# Side-chain changes in a minibinder against an HTH hxlR-type domain-containing protein

The target was an HTH hxlR-type domain-containing protein.

Target sequence: MTLPSTYADRNCSLARTLEVVGERWTLLIVRDAFFGVRRFGDFAARLKIPRAVLTSRLKSLVQEGVLTRDDAAGAGVEYRLTPKGVALWPVVRALMNWGDEFYSPSGAKRAFRHDRDGGLLDREGRCQECGQVVPVPAILIERGPGYEPDGTERDPVSGTINTPRRLLEPFVRPEGREAS

Starting minibinder: MSEDEELTKEEWKAKMKEFLVEQGFEDDAEFQSDYFADELDFSEDGLISGKKLLEFKEEFKEQLKEQ

Co-folded model of the target and the binder:
């Protein structure tokens, strides 16, 4: 059965948002873009998503202005979050918080810190040291107490982006190997 | 094209690009055809069968139907 791609209620901003990010895989692609994944093959390796579905989702995210597709000089095609896409961080974070609360009994899978003072960010993204809501470029991500090493780090993408890093720091493949 | 026809990498890319345009991916077709071709196992003569192209196309369409 195929789910509808549009919703009838044009007076509901949540419904309009779900037309952009409500398809299967889309928010995981957006999450991985925040973690620094930029290339088709690296998304595919992380998500184990069928190639045609990934092609379709990336096209839609570019058409909606959530990602740009950029052909850096000699580096191949990269997908990057736009300012509209970066504005989705609170949405991604809220879904992580909800999942941690109901499905991670050992605690949050990830922790977030303010780059300037190392302060832990609360659920709303506020630094516990300075009291400010931290903008996305100033967020550091690390493993939380609920993180479970389960072999997913064996792919080269996961092995890198699951280490402590700046949010939006681009993933660069070690040694130039392509995703398989 | 027949299933027994053998294709070079460039011929495969061209046919895949045409297919991707037909599927509505004209803006992505050049990049995606290059990417998909780079994942294929060409023979030592640099060839791959037309059957593999047809199988790839059918799989791609099936994936879109189930998305």
């Amino acid at each position: 059965m195929t789910l509808p791609s549009t919703y009838a209620d044009r007076n509901c901003s949540l419904a309009r948002t779900l037309e952009v990010v409500g398809e299967r895989w889309t928010l995981l692609i957006v999450r991985d873009a925040f973690f620094g994944v930029r290339r088709f093959g690296d998304f595919a390796a992380r998500l184990k998503i069928p190639r045609a579905v990934l092609t379709s989702r990336l096209k839609s995210l570019v058409q909606e202005g959530v990602l740009t597709r950029d052909d850096a000089a000699g580096a191949g095609v990269e997908y990057r979050l736009t300012p509209k896409g970066v504005a989705l961080w609170p949405v991604v974070r809220a879904l992580m918080n909800w999942g941690d609360e109901f499905y991670s009994p050992s605690g949050a899978k990830r922790a977030f810190r303010h780059d300037r003072d190392g302060g832990l960010l609360d659920r709303e993204g506020r630094c516990q040291e300075c009291g400010q809501v931290v903008p996305v470029p100033a967020i550091l991500i690390e493993r939380g107490p609920g993180y479970e090493p389960d072999g997913t780090e064996r792919d080269p993408v996961s092995g890198t982006i699951n280490t402590p890093r700046r949010l939006l720091e681009p993933f660069v493949r070690p040694e130039g190997r392509e995703a398989s | 094209m027949s299933e027994d026809e053998e294709l070079t990498k460039e011929e495969w890319k061209a046919k895949m690009k045409e297919f991707l345009v037909e599927q509505g991916f004209e803006d992505d077709a050049e990049f995606q055809s290059d990417y998909f071709a780079d994942e294929l196992d060409f023979s030592e003569d640099g060839l791959i069968s037309g059957k593999k192209l047809l199988e790839f196309k059918e799989e791609f369409k099936e994936q879109l139907k189930e998305q």

All structures and binding effects described here came from computation rather than experiment.

## Step 1: Y35F

Y35F, in the binder's second helix, gave a poorer predicted binder than the starting design. Both rings lay against target F40 and G41, so the contacts did not explain why the tyrosine hydroxyl mattered.

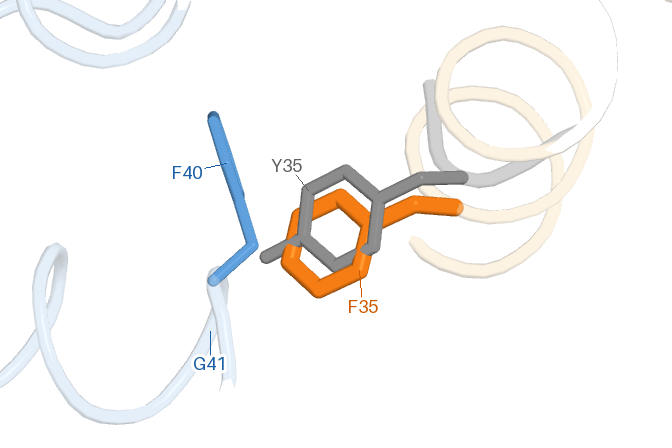
Y35F, with the old side chain in gray, the new one in orange and target F40 and G41 in blue. Here and below, any dashes link polar atoms that lie close in one sampled model; the description keeps to bonds found in a majority of the models.

## Step 2: F60R and Q67D

Together, F60R and Q67D made a much poorer predicted binder. Binder F60, in helix 3, had covered target A52 and T55, while the terminal Q67 touched target V53 and hydrogen-bonded to S56 and R57. The variant could not be placed reliably. Charges may have suited this patch badly, but neither change was tested alone.

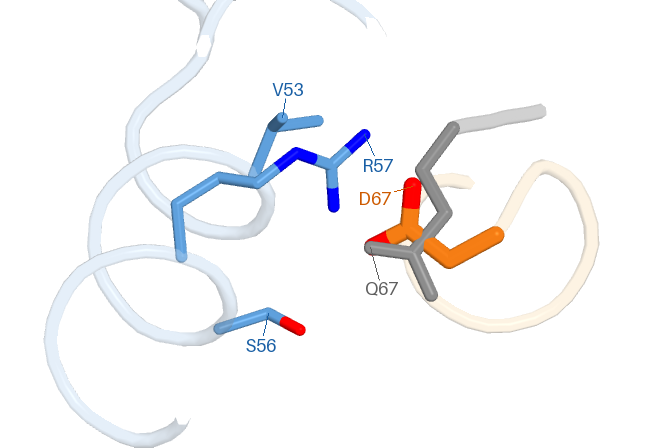
Q67D near target V53, S56 and R57, with the variant superimposed on the earlier pose.

## Step 3: E39D

With E39D in helix 2, the design was a poorer predicted binder. Glutamate had formed a salt bridge with target R51; aspartate, one methylene shorter, made no lasting contact, probably for lack of reach. Binder D27 also lost its backbone hydrogen bond to target R69.

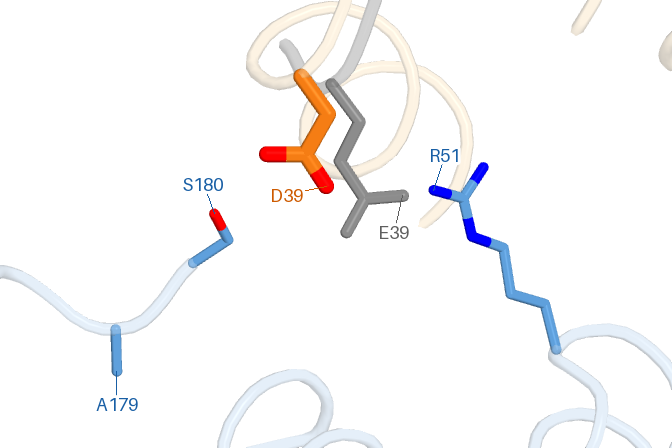
E39D with target R51, A179 and S180.

## Step 4: F31H and D34E

F31H and D34E, both in helix 2, produced a better predicted binder, which became the working design. Binder F31 had rested against target F40 and V77. Histidine kept the V77 contact and used its polar ring to hydrogen-bond to target Y79, which also gained a bond from binder D28. Binder E34 only grazed target S180, where D34 had no stable partner. The Y79 bonds offered a plausible explanation, although the two changes were not separated.

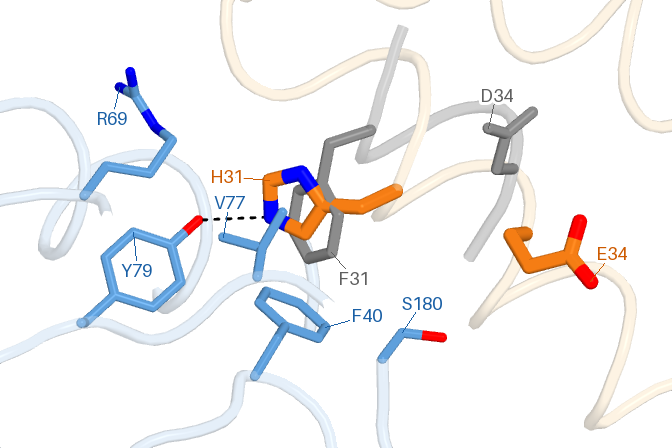
F31H and D34E with target F40, R69, V77, Y79 and S180.

## Step 5: D27Q and H31W

A far poorer predicted binder resulted from D27Q and H31W in helix 2. Binder position 27 let go of target R69, and the tryptophan lay against target T55, S56 and K59 instead of V77 and Y79. The binder shifted, losing the contacts of its D28, Q32 and F60 with target Y79, F40 and T55, respectively. The indole may have been too bulky for the histidine's site.

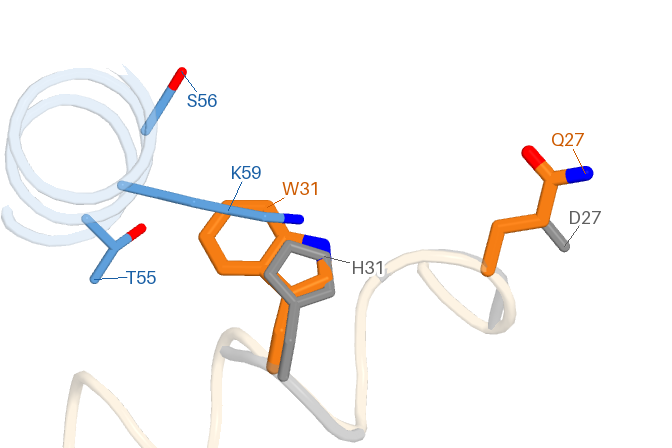
H31W and D27Q with target T55, S56 and K59, the old binder overlaid on the new pose.

## Step 6: F25H and F36Y

Pairing F25H with F36Y made a much poorer predicted binder. Binder F25, in the loop before helix 2, had lain across target T55, S56 and K59, and F36, within that helix, against target F40 and R51. No dependable binding arrangement emerged for the variant. Both changes added polarity to nonpolar rings, which may have made them costlier to bury.

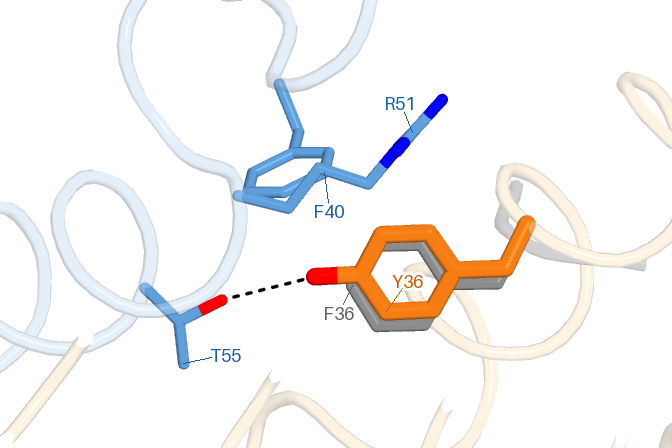
F36Y with target F40, R51 and T55.

## Step 7: E39R and Q67M

The variant carrying E39R and Q67M was a far poorer predicted binder. Reversing the charge at binder position 39 removed the salt bridge to target R51, and the arginine hydrogen-bonded to the backbone of target S180 instead. At the binder's end, methionine touched target V53 and S56 but could not replace glutamine's hydrogen bonds to S56 and R57. Either loss could have contributed.

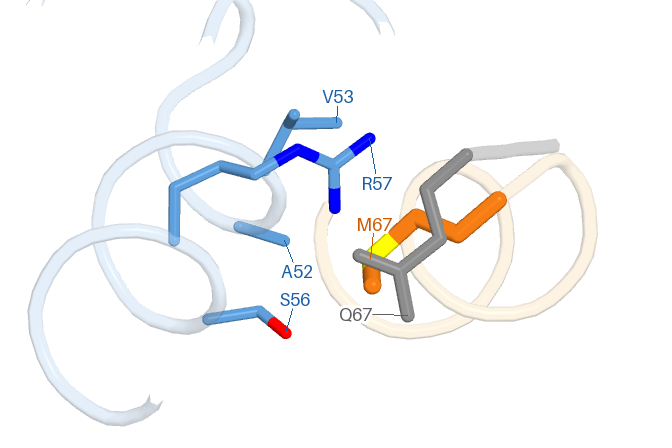
Q67M with target A52, V53, S56 and R57.

## Step 8: F36Y

On its own, F36Y gave a poorer predicted binder. The ring still met target F40 and R51, and its hydroxyl added a hydrogen bond to target T55. That bond perhaps failed to repay the cost of stripping water from the hydroxyl. The larger decline in step 6 suggested that F25H had done further harm there.

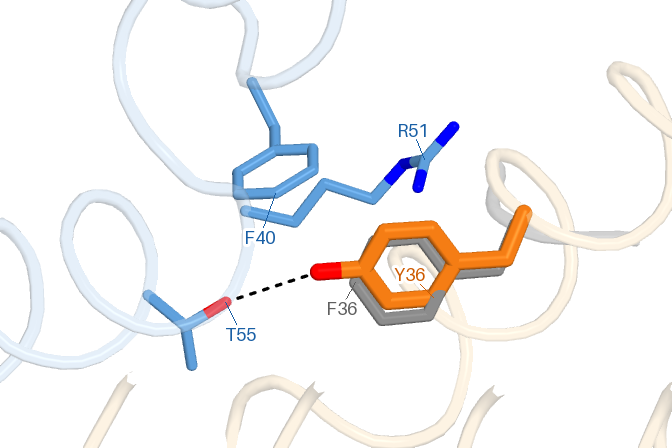
F36Y beside target F40, R51 and T55.

## Step 9: G24Y and Y35M

G24Y with Y35M yielded a much poorer predicted binder. The binder's loop glycine had made a backbone hydrogen bond to target K59, which tyrosine merely brushed; glycine may have allowed a backbone shape that larger residues resist. Binder M35 retained target F40 but lost tyrosine's contacts with G41 and S180. Elsewhere, binder H31 gained contact with target R69, and binder D28 lost its bond to target Y79.

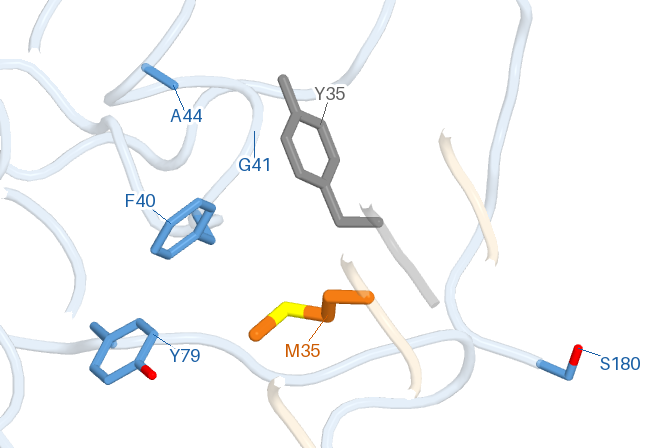
Y35M with target F40, G41, A44, Y79 and S180.

## Step 10: D28V and F56E

D28V in helix 2 and F56E in helix 3 made a far poorer predicted binder. Valine gave up aspartate's salt bridge to target R69 and hydrogen bond to Y79, scarcely reaching T55. Binder position 56 exchanged ring contact with target R51 for a salt bridge, and binder D27 gained another with target K59. The new charge pairs evidently did not offset the losses.

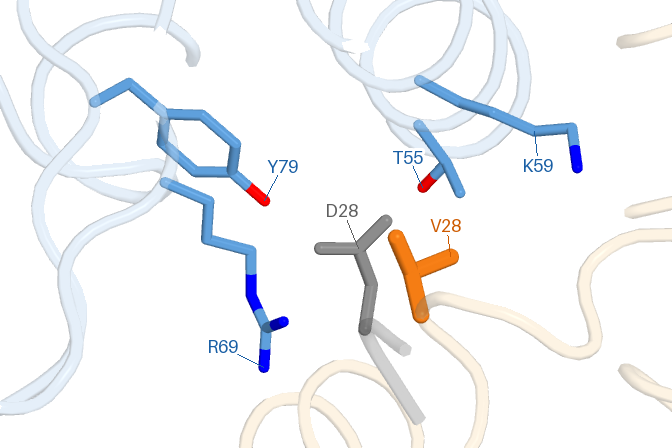
D28V with target T55, K59, R69 and Y79.

## Step 11: H31T

H31T left the design a poorer predicted binder. Threonine stayed against target V77 but hydrogen-bonded to R69 in place of Y79, and binder Q32 no longer leaned on target T55. A small, neutral side chain may have been an inadequate substitute for the imidazole.

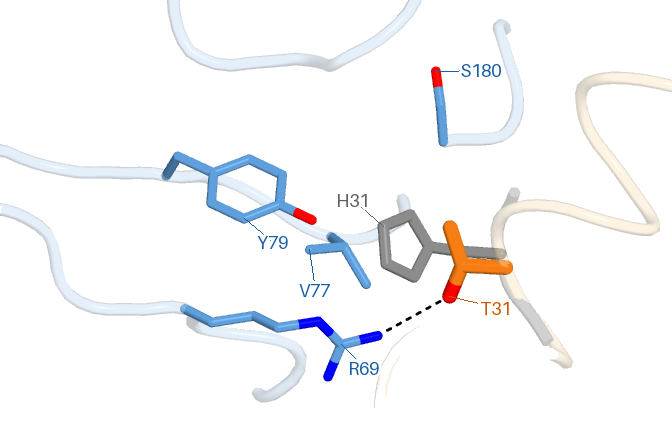
H31T with target R69, V77, Y79 and S180.

## Step 12: D28E

D28E gave a better predicted binder and joined F31H and D34E in the working design. Aspartate had engaged target R69 and Y79. Glutamate kept the R69 salt bridge, lay along target K59 and paired with that charge too. Its extra methylene probably let one carboxylate serve both basic residues, outweighing the loss of its Y79 bond and of binder Q32's contacts with target T55.

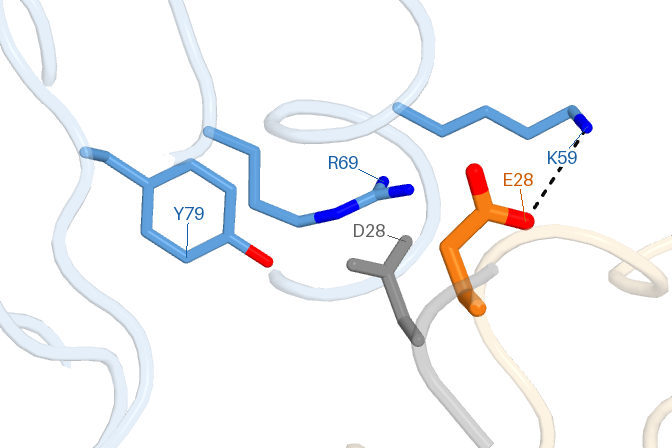
D28E with target K59, R69 and Y79.

## Step 13: H31T and Q67Y

Against the new working design, H31T with Q67Y was a much poorer predicted binder. Threonine again bonded to target R69 rather than Y79. Tyrosine kept glutamine's contact with target V53 but lost the hydrogen bonds to S56 and R57. H31T alone had cost less, albeit in an earlier design, suggesting that those bonds mattered.

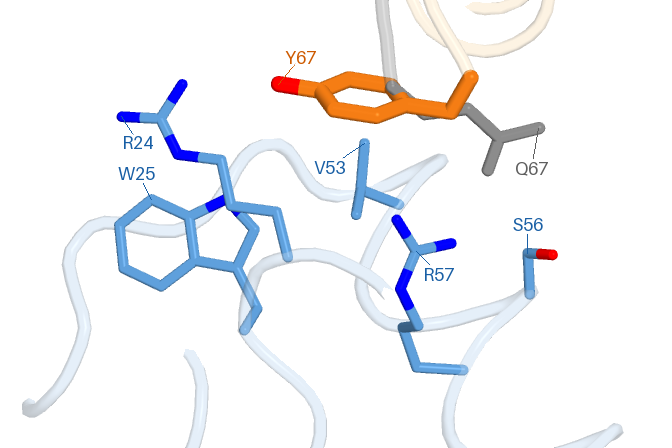
Q67Y with target R24, W25, V53, S56 and R57.

## Step 14: Q32V

Q32V, in helix 2, made a comparable predicted binder and was not retained. Either side chain rested on target F40, so the amide appeared dispensable here. Nearby changes may have balanced out: among them, binder Y35 reached target A44, while binder E28 lost its salt bridge to target K59.

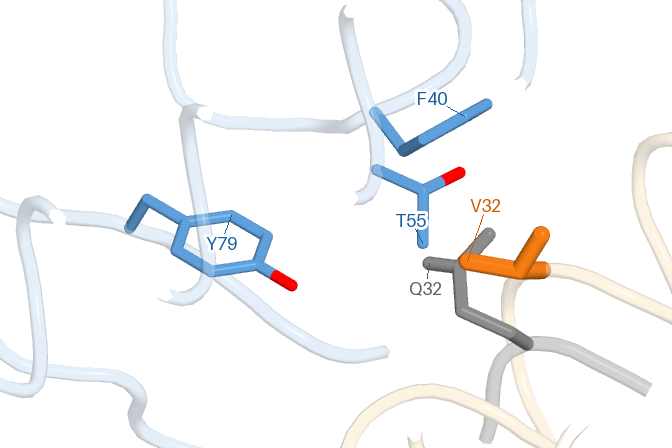
Q32V with target F40, T55 and Y79.

## Step 15: H31D

With H31D, the design was neither a better nor a poorer predicted binder, and histidine stayed. Aspartate still touched target V77 and replaced the Y79 hydrogen bond with a salt bridge to R69, while binder Q32 recovered its contacts with target T55. The charge may have supplied compensation that threonine could not.

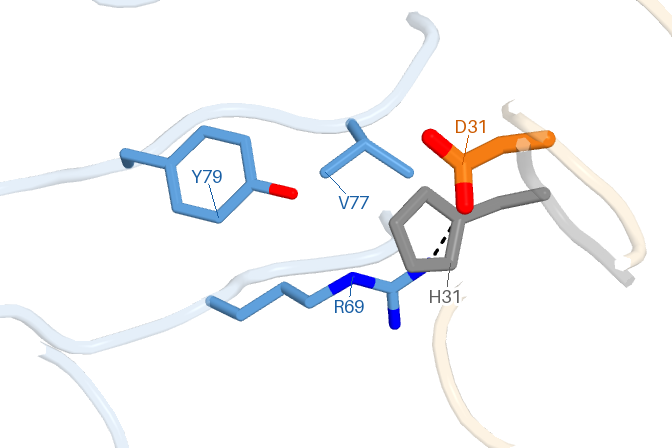
H31D with target R69, V77 and Y79.

## Step 16: D38E

D38E, in helix 2, gave an essentially equivalent predicted binder and was not carried forward. Neither acid made sustained contact with the target, so the added length presumably had nothing to act on.

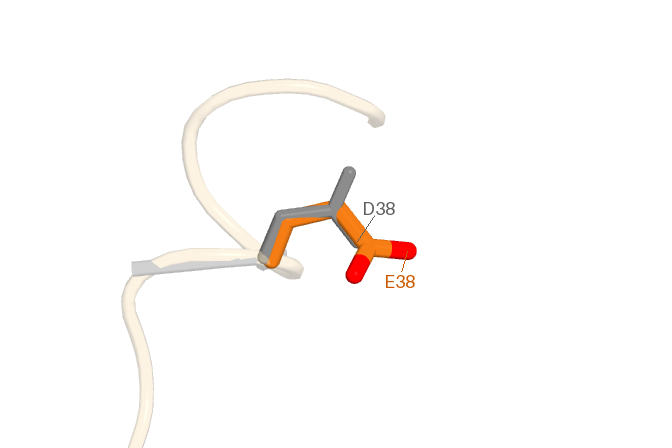
D38E, with no target residue near enough to be drawn.

## Step 17: V21I and Y35F

V21I and Y35F together made a poorer predicted binder. Binder position 21, in helix 1, had no regular target partner with either side chain, and F35 preserved the contacts with target F40 and G41. The result echoed step 1, again without an explanation in the contacts.

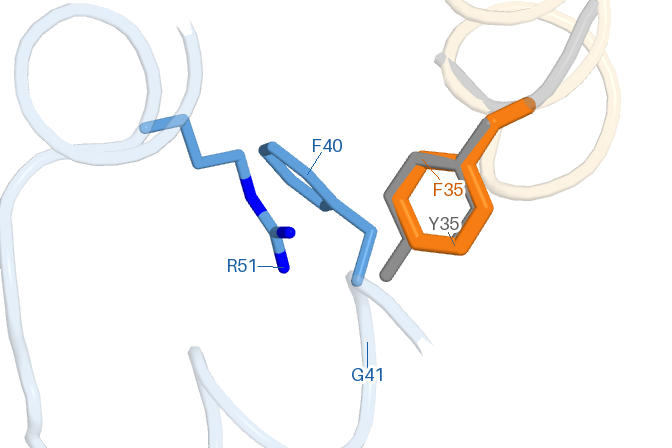
Y35F with target F40, G41 and R51.

## Step 18: D27Y and F56D

Combining D27Y and F56D produced a poorer predicted binder. Binder position 27 lost its backbone hydrogen bond to target R69, and position 56 traded ring contact with target R51 for a salt bridge. Binder E28 lost its bridge to target K59, and binder H31 parted from target R69 and Y79, although binder Q32 regained its bond to target T55. The losses around R69 may have outweighed the gains.

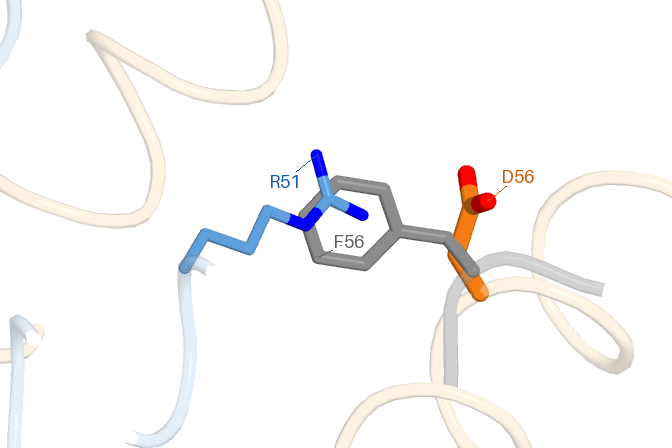
F56D with target R51.

## The resulting design

The best design carried F31H, D34E and D28E. It was a far better predicted binder than the starting design, and its interface was modelled with confidence.

Final sequence: MSEDEELTKEEWKAKMKEFLVEQGFEDEAEHQSEYFADELDFSEDGLISGKKLLEFKEEFKEQLKEQ

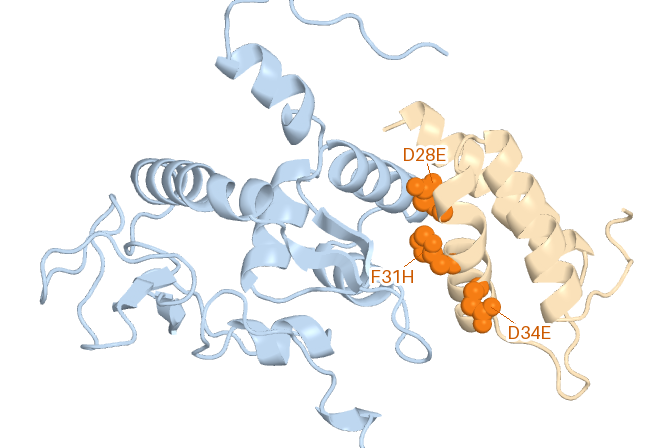
The final complex, with the target in pale blue, the binder in pale orange and the side chains changed from the start as orange spheres.

## What the predictions favored

At the start of helix 2, the predictions favored an acid long enough to span target K59 and R69, supplied by binder E28. Position 31, beside target V77, did equally well with histidine bonding to target Y79 or aspartate pairing with R69. Glutamine was preferred at binder position 67, where it bonded to target S56 and R57. Glutamate was preferred at 39, although its bridge to target R51 was not among the final contacts.

Binder aromatics provided much of the nonpolar contact: F25 over target T55, S56 and K59, Y35 and F36 around target F40, F56 against target R51, and F60 on target A52 and T55. Binder G24 and D27 added backbone hydrogen bonds, and the untested Q63 and L64 met target A52. Binder positions 32 and 38 tolerated the changes tried.

The predictions disfavored removing the hydroxyl at binder position 35, adding one at 36, shortening the acid at 39 and placing threonine at 31. Paired changes also argued, less directly, against bulk at 24, tryptophan at 31, histidine at 25 and charges at 56 or 60. A new hydrogen bond or salt bridge was not by itself enough to improve predicted binding.